# Mutating a minibinder against the bacterial toxin MazF

The target was MazF, the toxin of the bacterial MazE/MazF pair.

Target sequence: MNPKLGEVWLADLGIAAKTRPIVIVSRDDPDPPRALVIYVPLTTQNRGSLYEVALPRLQFLERDSTANVQGIASIPTVRIERKLGKLPEEVMLEIKQAIKFALDLQDGAE

Starting binder, 90 residues: NEDDEPVPDEEPGEGTPEEFEAYAIATVARVQRRLLRRLKSGRATKADVLNVIAAELADAEEIKGDHSPAAVRTIRSLLKTHRAKVLAVQ

Here is the predicted structure of the unmutated complex.
């Protein structure tokens, strides 16, 4: 199992956080140093903040979803359950911009 | 069916303490059975599964204020039972 950048997976986030869809935001790496990925969780709530990216209607998600960049974290790949789909490239660009905002990164450094 | 699993927004809708505890116990049991299946089929390593179990046991200590002592004991018992099963896999 090798989750790739921009893919949406169902994942087990532990006792408190339940099972929920996540988008992979870590770079593709065929030989990662740890069995971890970096993700942003999906939620059905959108509070209109700069931390959030509203997703287009996607056939693999039953409800309108929002990527909550404020929830960015890592997860062991063994906790990732199954692939749901992949986000469009333009949506991933918006998510990357929201990550830069959330982490206070300068856009000029790429 | 994993293919149709909805996007969860929150725990069960009624939200009583007993419902939250039952959901947590069922989730632990489901996740641990899946991890054991992945280990037995070679889709996970023993070390990775044991690390998840260790993290879940640590999380169970943090939830003592949110759940009854009996629910915490049940969760810990499930995790320890699955840890023993994982250790026994060749």
């Amino acid at each position: 199992m090798n989750p790739k950048l921009g893919e949406v997976w169902l994942a087990d986030l532990g006792i408190a956080a339940k099972t929920r869809p996540i988008v992979i935001v870590s770079r593709d790496d065929p030989d990662p140093p740890r069995a971890l990925v970096i993700y942003v969780p999906l939620t059905t709530q959108n509070r209109g903040s700069l931390y959030e990216v509203a997703l287009p209607r996607l056939q693999f998600l039953e409800r309108d979803s929002t990527a909550n960049v404020q929830g960015i974290a890592s997860i062991p790949t063994v906790r990732i359950e199954r692939k749901l789909g992949k986000l469009p490239e333009e949506v991933m660009l918006e998510i990357k911009q929201a990550i830069k905002f959330a982490l206070d990164l300068q856009d000029g450094a790429e | 069916n994993e293919d149709d699993e909805p996007v969860p927004d929150e725990e069960p809708g009624e939200g009583t303490p007993e419902e939250f505890e039952a959901y947590a116990i069922a989730t632990v049991a489901r996740v641990q059975r899946r991890l054991l299946r992945r280990l037995k089929s070679g889709r996970a390593t023993k070390a990775d599964v044991l690390n998840v179990i260790a993290a879940e046991l640590a999380d169970a200590e943090e939830i003592k204020g949110d759940h009854s002592p009996a629910a915490v004991r049940t969760i810990r018992s499930l995790l320890k039972t699955h840890r023993a099963k994982v250790l026994a896999v060749q």

The site included the target's G14–A17 loop and the adjoining strand residues D12, K18, T19 and R20. Around them lay the polar T43–Q45 stretch, the F60–R63 loop and the V78–L84 segment.

All structures and outcomes were computed, so each change in binding is a prediction rather than a measurement. Every mutant was made from, and compared with, the best design so far, called the incumbent. The first incumbent was the starting binder, which could not be placed reliably on the target.

## L35Y

This mutant was predicted to bind more weakly and was dropped. A larger aromatic side chain replaced leucine in the binder's first helix, but neither design had a dependable pose from which to explain the result.

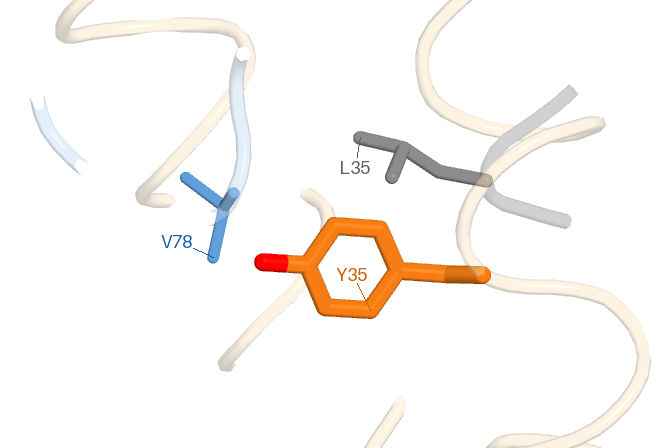
L35Y near target V78, with the old binder laid onto the new pose, the old side chain in gray, the new in orange and target residues in blue. These views use one predicted model apiece and draw its polar contacts as dashes; the discussion ignores those that don't recur across predictions.

## R38K and A70D

Predicted binding was about the same, and the starting binder stayed. R38K conserved a positive charge in helix 1, while A70D added a negative one in helix 3. The binder's placement remained uncertain.

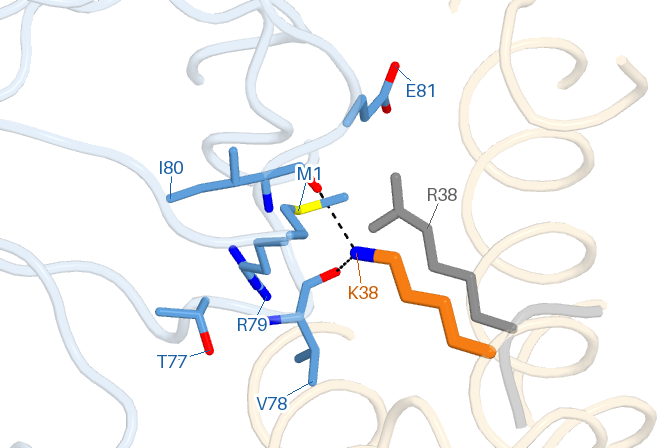
R38K with target M1 and T77–E81.

## A60L

With A60L, predicted binding was stronger, and the mutant became the incumbent. The binder now had a credible pose, with L60 in helix 2 resting against target I15. Leucine reaches farther than alanine and probably covered this hydrophobic loop residue better.

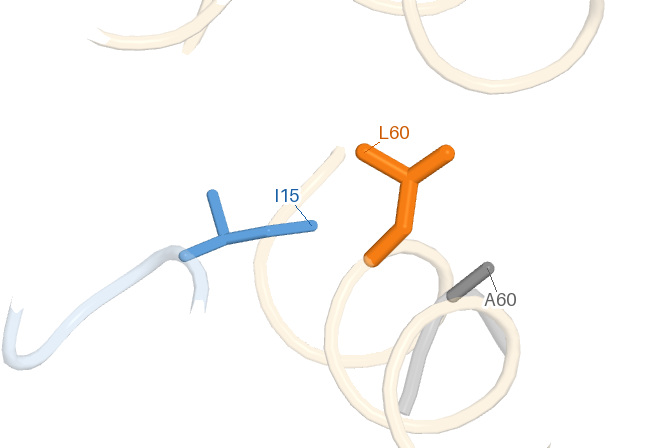
A60L with target I15.

## D59E

The D59E mutant was predicted to bind far more tightly and was carried forward. Aspartate at this helix 2 position had made no consistent contact. Glutamate hydrogen-bonded to the backbone of target I15 and A16 and lay against I15, which binder I75 now touched too. The charge was unchanged, so reach is the likely explanation: one extra methylene could bring the carboxylate to the loop's backbone.

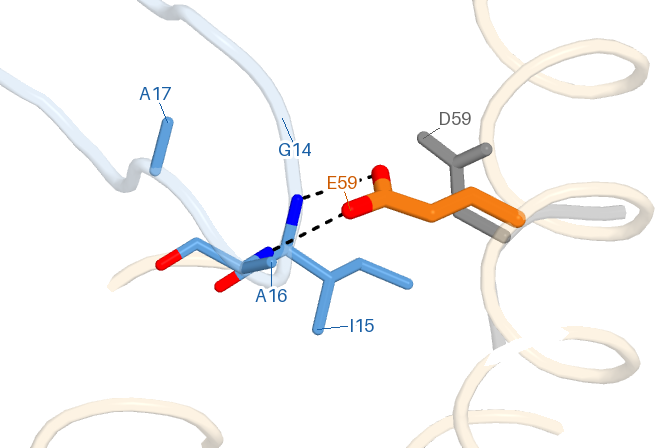
D59E with target G14, I15, A16 and A17.

## T27D

T27D made predicted binding stronger and was kept. In helix 1, threonine had only grazed target T19, whereas aspartate hydrogen-bonded to both its side chain and its backbone. These bonds apparently outweighed losses nearby: binder R34 traded its salt bridge with target E81 for a bond to that residue's backbone, and binder R38 lost bonds to the backbone of target V78 and I80.

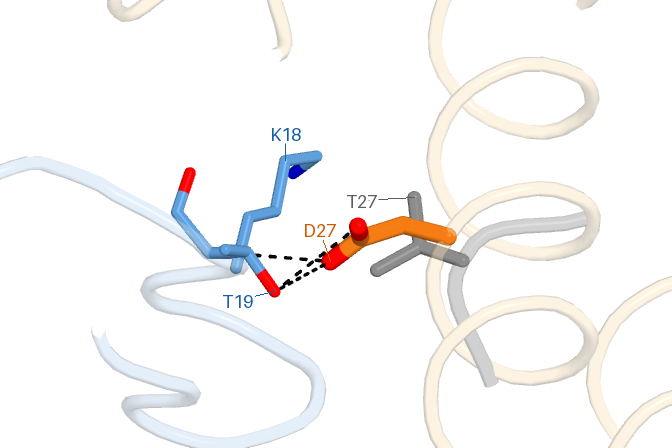
T27D with target K18 and T19.

## D48E

Lengthening this helix 2 acid left predicted binding essentially unchanged, so the incumbent stood. Both side chains leaned on target V78, whose hydrocarbon side chain offers a carboxylate no polar partner. Binder R34 regained its salt bridge with target E81, while binder P12 lost touch with target K18.

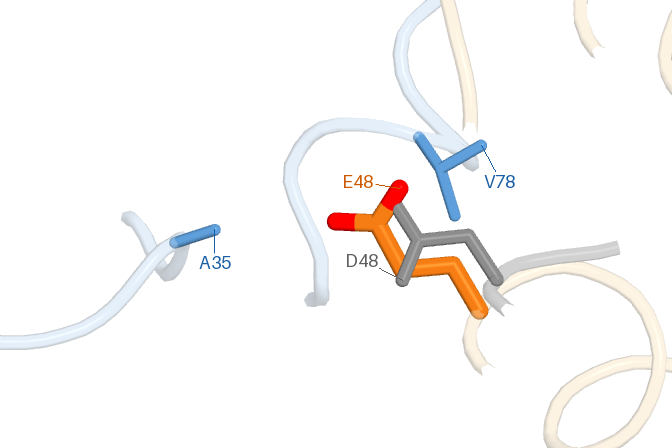
D48E with target A35 and V78.

## R38N

The R38N mutant was predicted to bind about as tightly as the incumbent and was not kept. The helix 1 arginine had merely brushed target M1, and asparagine found no lasting partner, suggesting that this position contributed little.

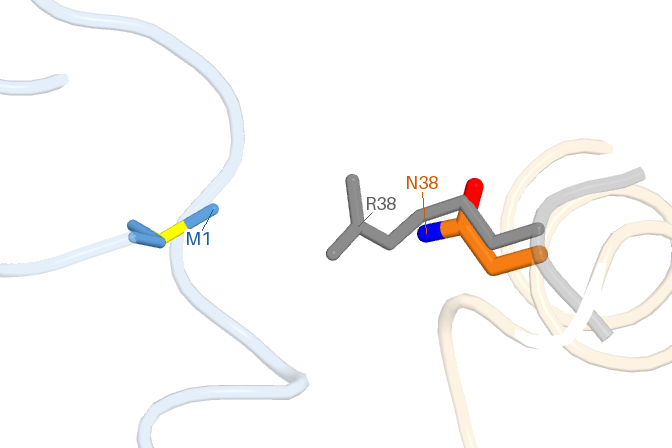
R38N with target M1.

## L60G

Predicted binding was far weaker with L60G, and leucine stayed. Glycine kept only a trace of the contact with target I15, and binder E10, E11 and F20 lost packing elsewhere. Together with A60L, this suggests that position 60 needs hydrophobic bulk against I15. Glycine may also have destabilized helix 2.

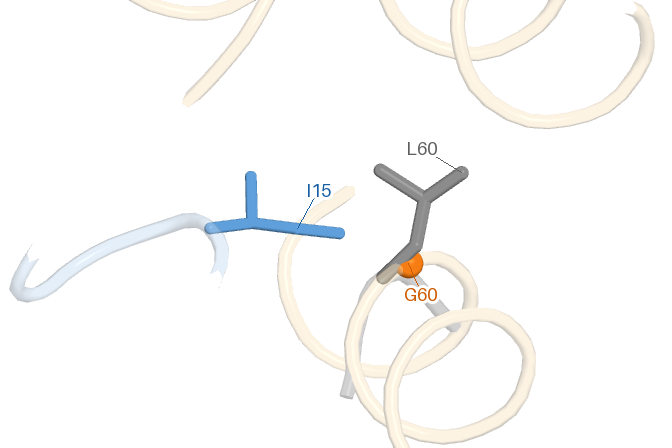
L60G with target I15.

## R34N

R34N made little difference to predicted binding and was set aside. The helix 1 arginine had rested on target E81 and bonded to its backbone, while asparagine scarcely reached it. The binder's N-terminal loop lost some contacts and gained others, including a backbone bond from N1 to target E81, which may have compensated.

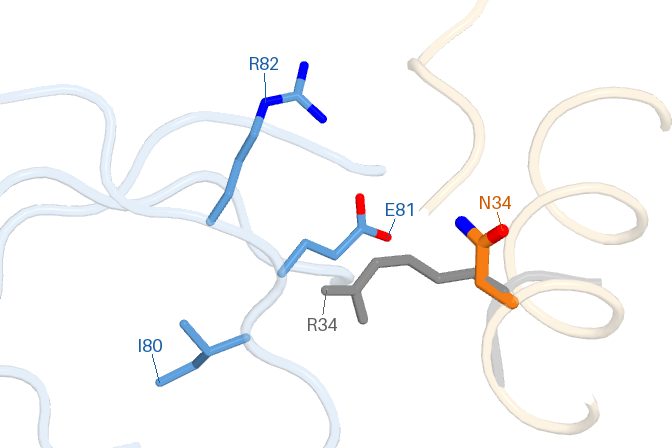
R34N with target I80, E81 and R82.

## D48E and E56K

This double mutant was predicted to bind more tightly and became the incumbent. Binder position 48 still touched target V78. At position 56, also in helix 2, glutamate had formed a salt bridge with target R79 while sitting near the negative target D12. Lysine reversed the arrangement, pairing with D12 and sitting near the positive R79.

Because D48E alone had been neutral, E56K probably supplied the gain. Pairing with target D12, close to the I15 loop, may matter more than pairing with R79. Binder E10 and E11 also gained polar contacts with target K18.

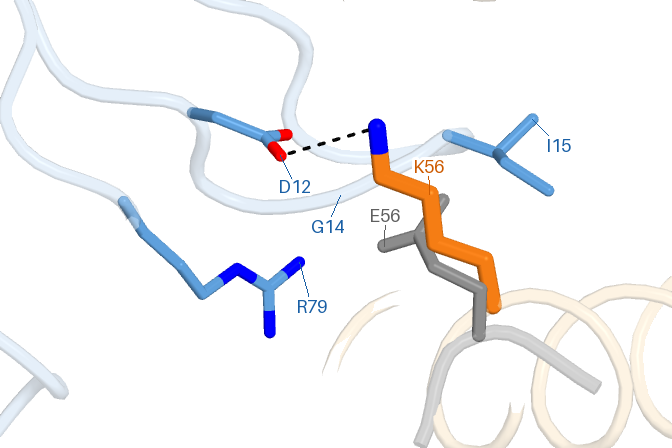
E56K with target D12, G14, I15 and R79.

## E11Q, D27S, E48I and I63Y

Together these mutations made predicted binding far weaker, and none was kept. In the incumbent, loop residue E11 had formed a salt bridge with target R20 and hydrogen bonds with target T43 and T44. Binder D27 had bonded to target T19, while binder E48 and I63 had touched target V78 and I15, respectively.

The mutant could no longer be placed reliably. Neutralizing E11, shortening D27 or crowding target I15 with tyrosine could each have hurt, but no single mutation can be blamed.

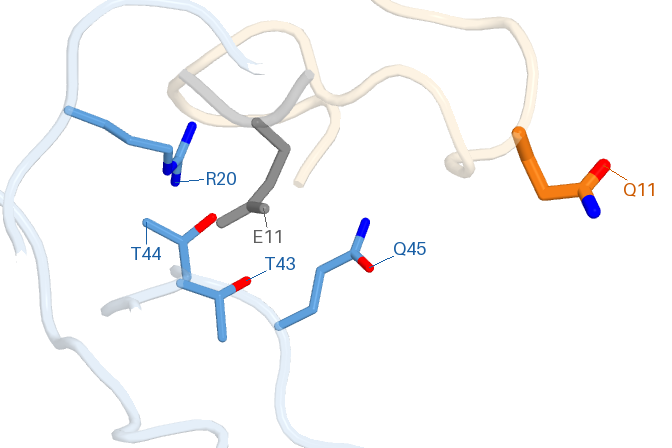
E11Q with target R20, T43, T44 and Q45, the mutant laid onto the earlier design's pose.

## E10L and F20Q

Predicted binding held roughly level for this pair, leaving the incumbent in place. Binder E10 had made a salt bridge with target K18 and a backbone bond to target R20, whereas leucine only skimmed R20. In helix 1, F20 had lain against target A16 and K18, and glutamine hydrogen-bonded to K18 instead. Gains and losses may have cancelled.

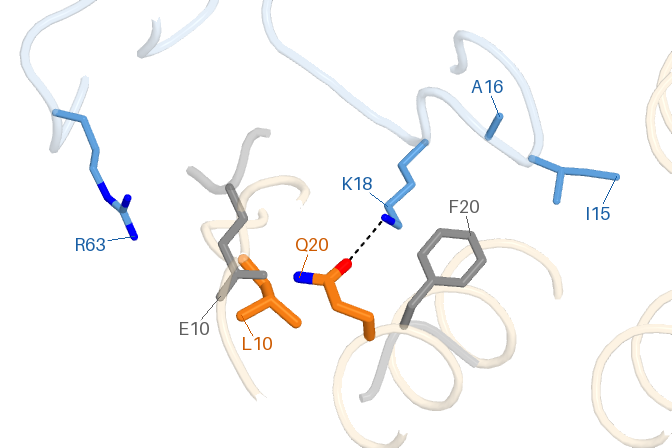
E10L and F20Q with target I15, A16, K18 and R63.

## E11D, F20Q, Y23A and A71F

This mutant was predicted to bind more tightly, and all four mutations were carried forward. The shorter acid at binder position 11 preserved the salt bridge with target R20 and the bonds to target T43 and T44, and added one to the backbone of target Q45. The backbone bond to target K18 passed to binder P12.

In helix 1, Q20 hardly met target K18, while A23 still touched it without tyrosine's ring. In helix 3, F71 reached target I15, where alanine had made no regular contact. Fuller burial of I15 is a plausible contributor, although no mutant isolated it.

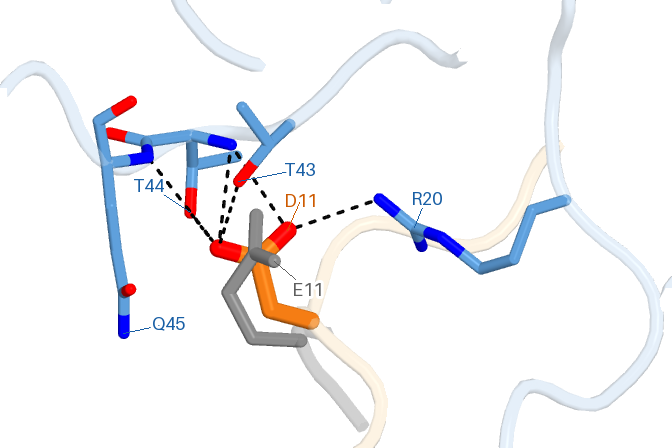
E11D with target R20, T43, T44 and Q45.

## D9N

D9N left predicted binding much as it was and was not adopted. The loop aspartate had contacted target R63. Asparagine also touched target P21 and L61, and hydrogen-bonded to target S65 and the backbone of E62 and R63. However, binder E5 and D11 lost bonds to target R82 and T43, respectively, so the loop seems to have exchanged one set of contacts for another.

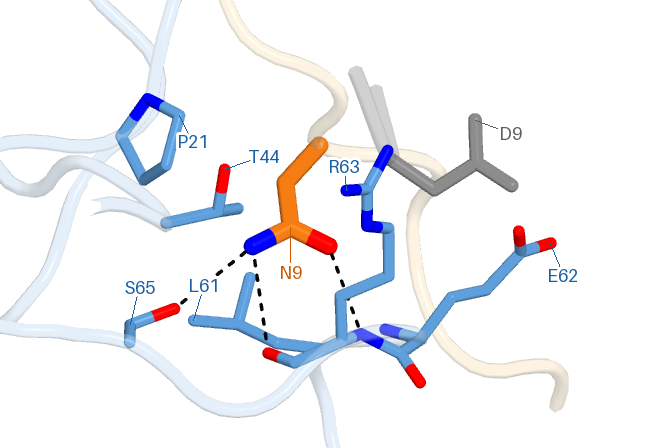
D9N with target P21, L61, E62, R63 and S65.

## P12D

The P12D mutant was predicted to bind about as tightly as the incumbent, which was retained. The loop proline had touched target A17 and bonded through its backbone to target K18. Aspartate instead formed a salt bridge with target R20, but binder D11 lost its own. The new acid apparently just took over its neighbor's partner.

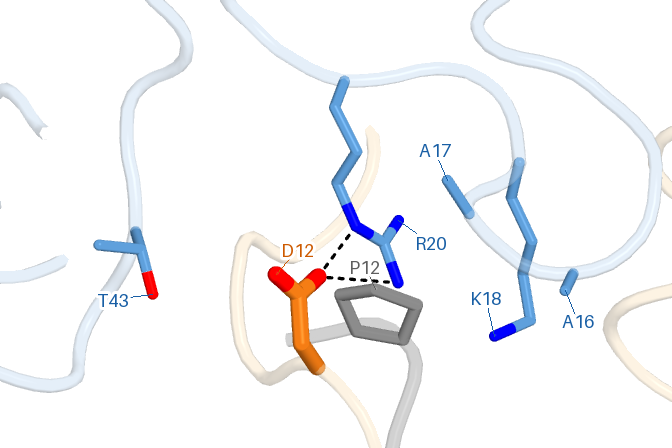
P12D with target A16, A17, K18, R20 and T43.

## A24G

With A24G, predicted binding showed no clear change, and alanine stayed. This helix 1 residue had made only glancing contact with target I15 and K18, so there was probably little to lose. Glycine still grazed K18, although binder V28 lost its contact with target I15.

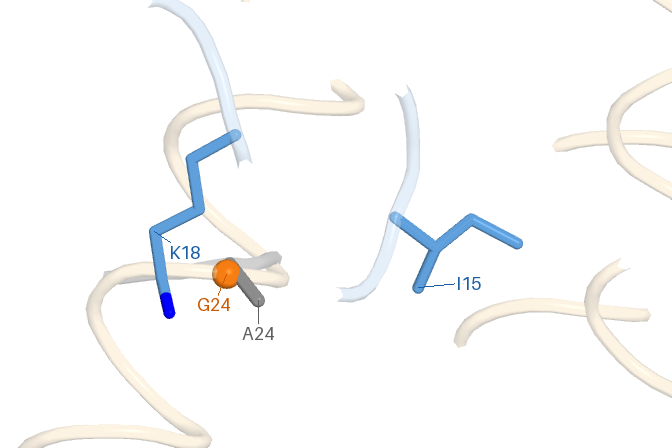
A24G with target I15 and K18.

## The final design

The best design carried E11D, F20Q, Y23A, T27D, D48E, E56K, D59E, A60L and A71F. It was predicted to bind far more tightly than the starting binder, through a confidently modelled interface.

Final sequence: NEDDEPVPDEDPGEGTPEEQEAAAIADVARVQRRLLRRLKSGRATKAEVLNVIAAKLAELEEIKGDHSPAFVRTIRSLLKTHRAKVLAVQ

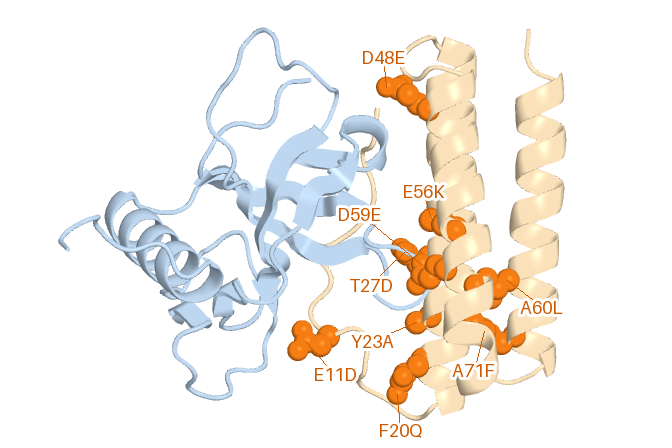
The whole final complex, with the target in pale blue, the binder in pale orange and side chains that differ from the start as orange spheres.

## What MazF wants from a binder

The predictions favor a hydrophobic enclosure around target I15. The clearest evidence is for leucine at binder position 60, which V28, I63, F71 and I75 joined in the final model. Beside it, position 59 favors glutamate, long enough to reach the backbone of target I15 and A16.

Around this center, the predictions favor matched polar partners: aspartate at binder position 27 for target T19, and lysine at 56 for target D12. An acid at 11 appears to suit target R20, T43 and T44, although that position was never changed alone. Binder positions 9, 12, 24, 34, 38 and 48 tolerated the single mutations tried.

The predictions argue against glycine at 60, the shorter aspartate at 59, and the combination of E11Q, D27S, E48I and I63Y. Tyrosine at 35 was also unfavorable in the starting binder. New contacts in the N-terminal loop brought no predicted gain when they displaced existing ones.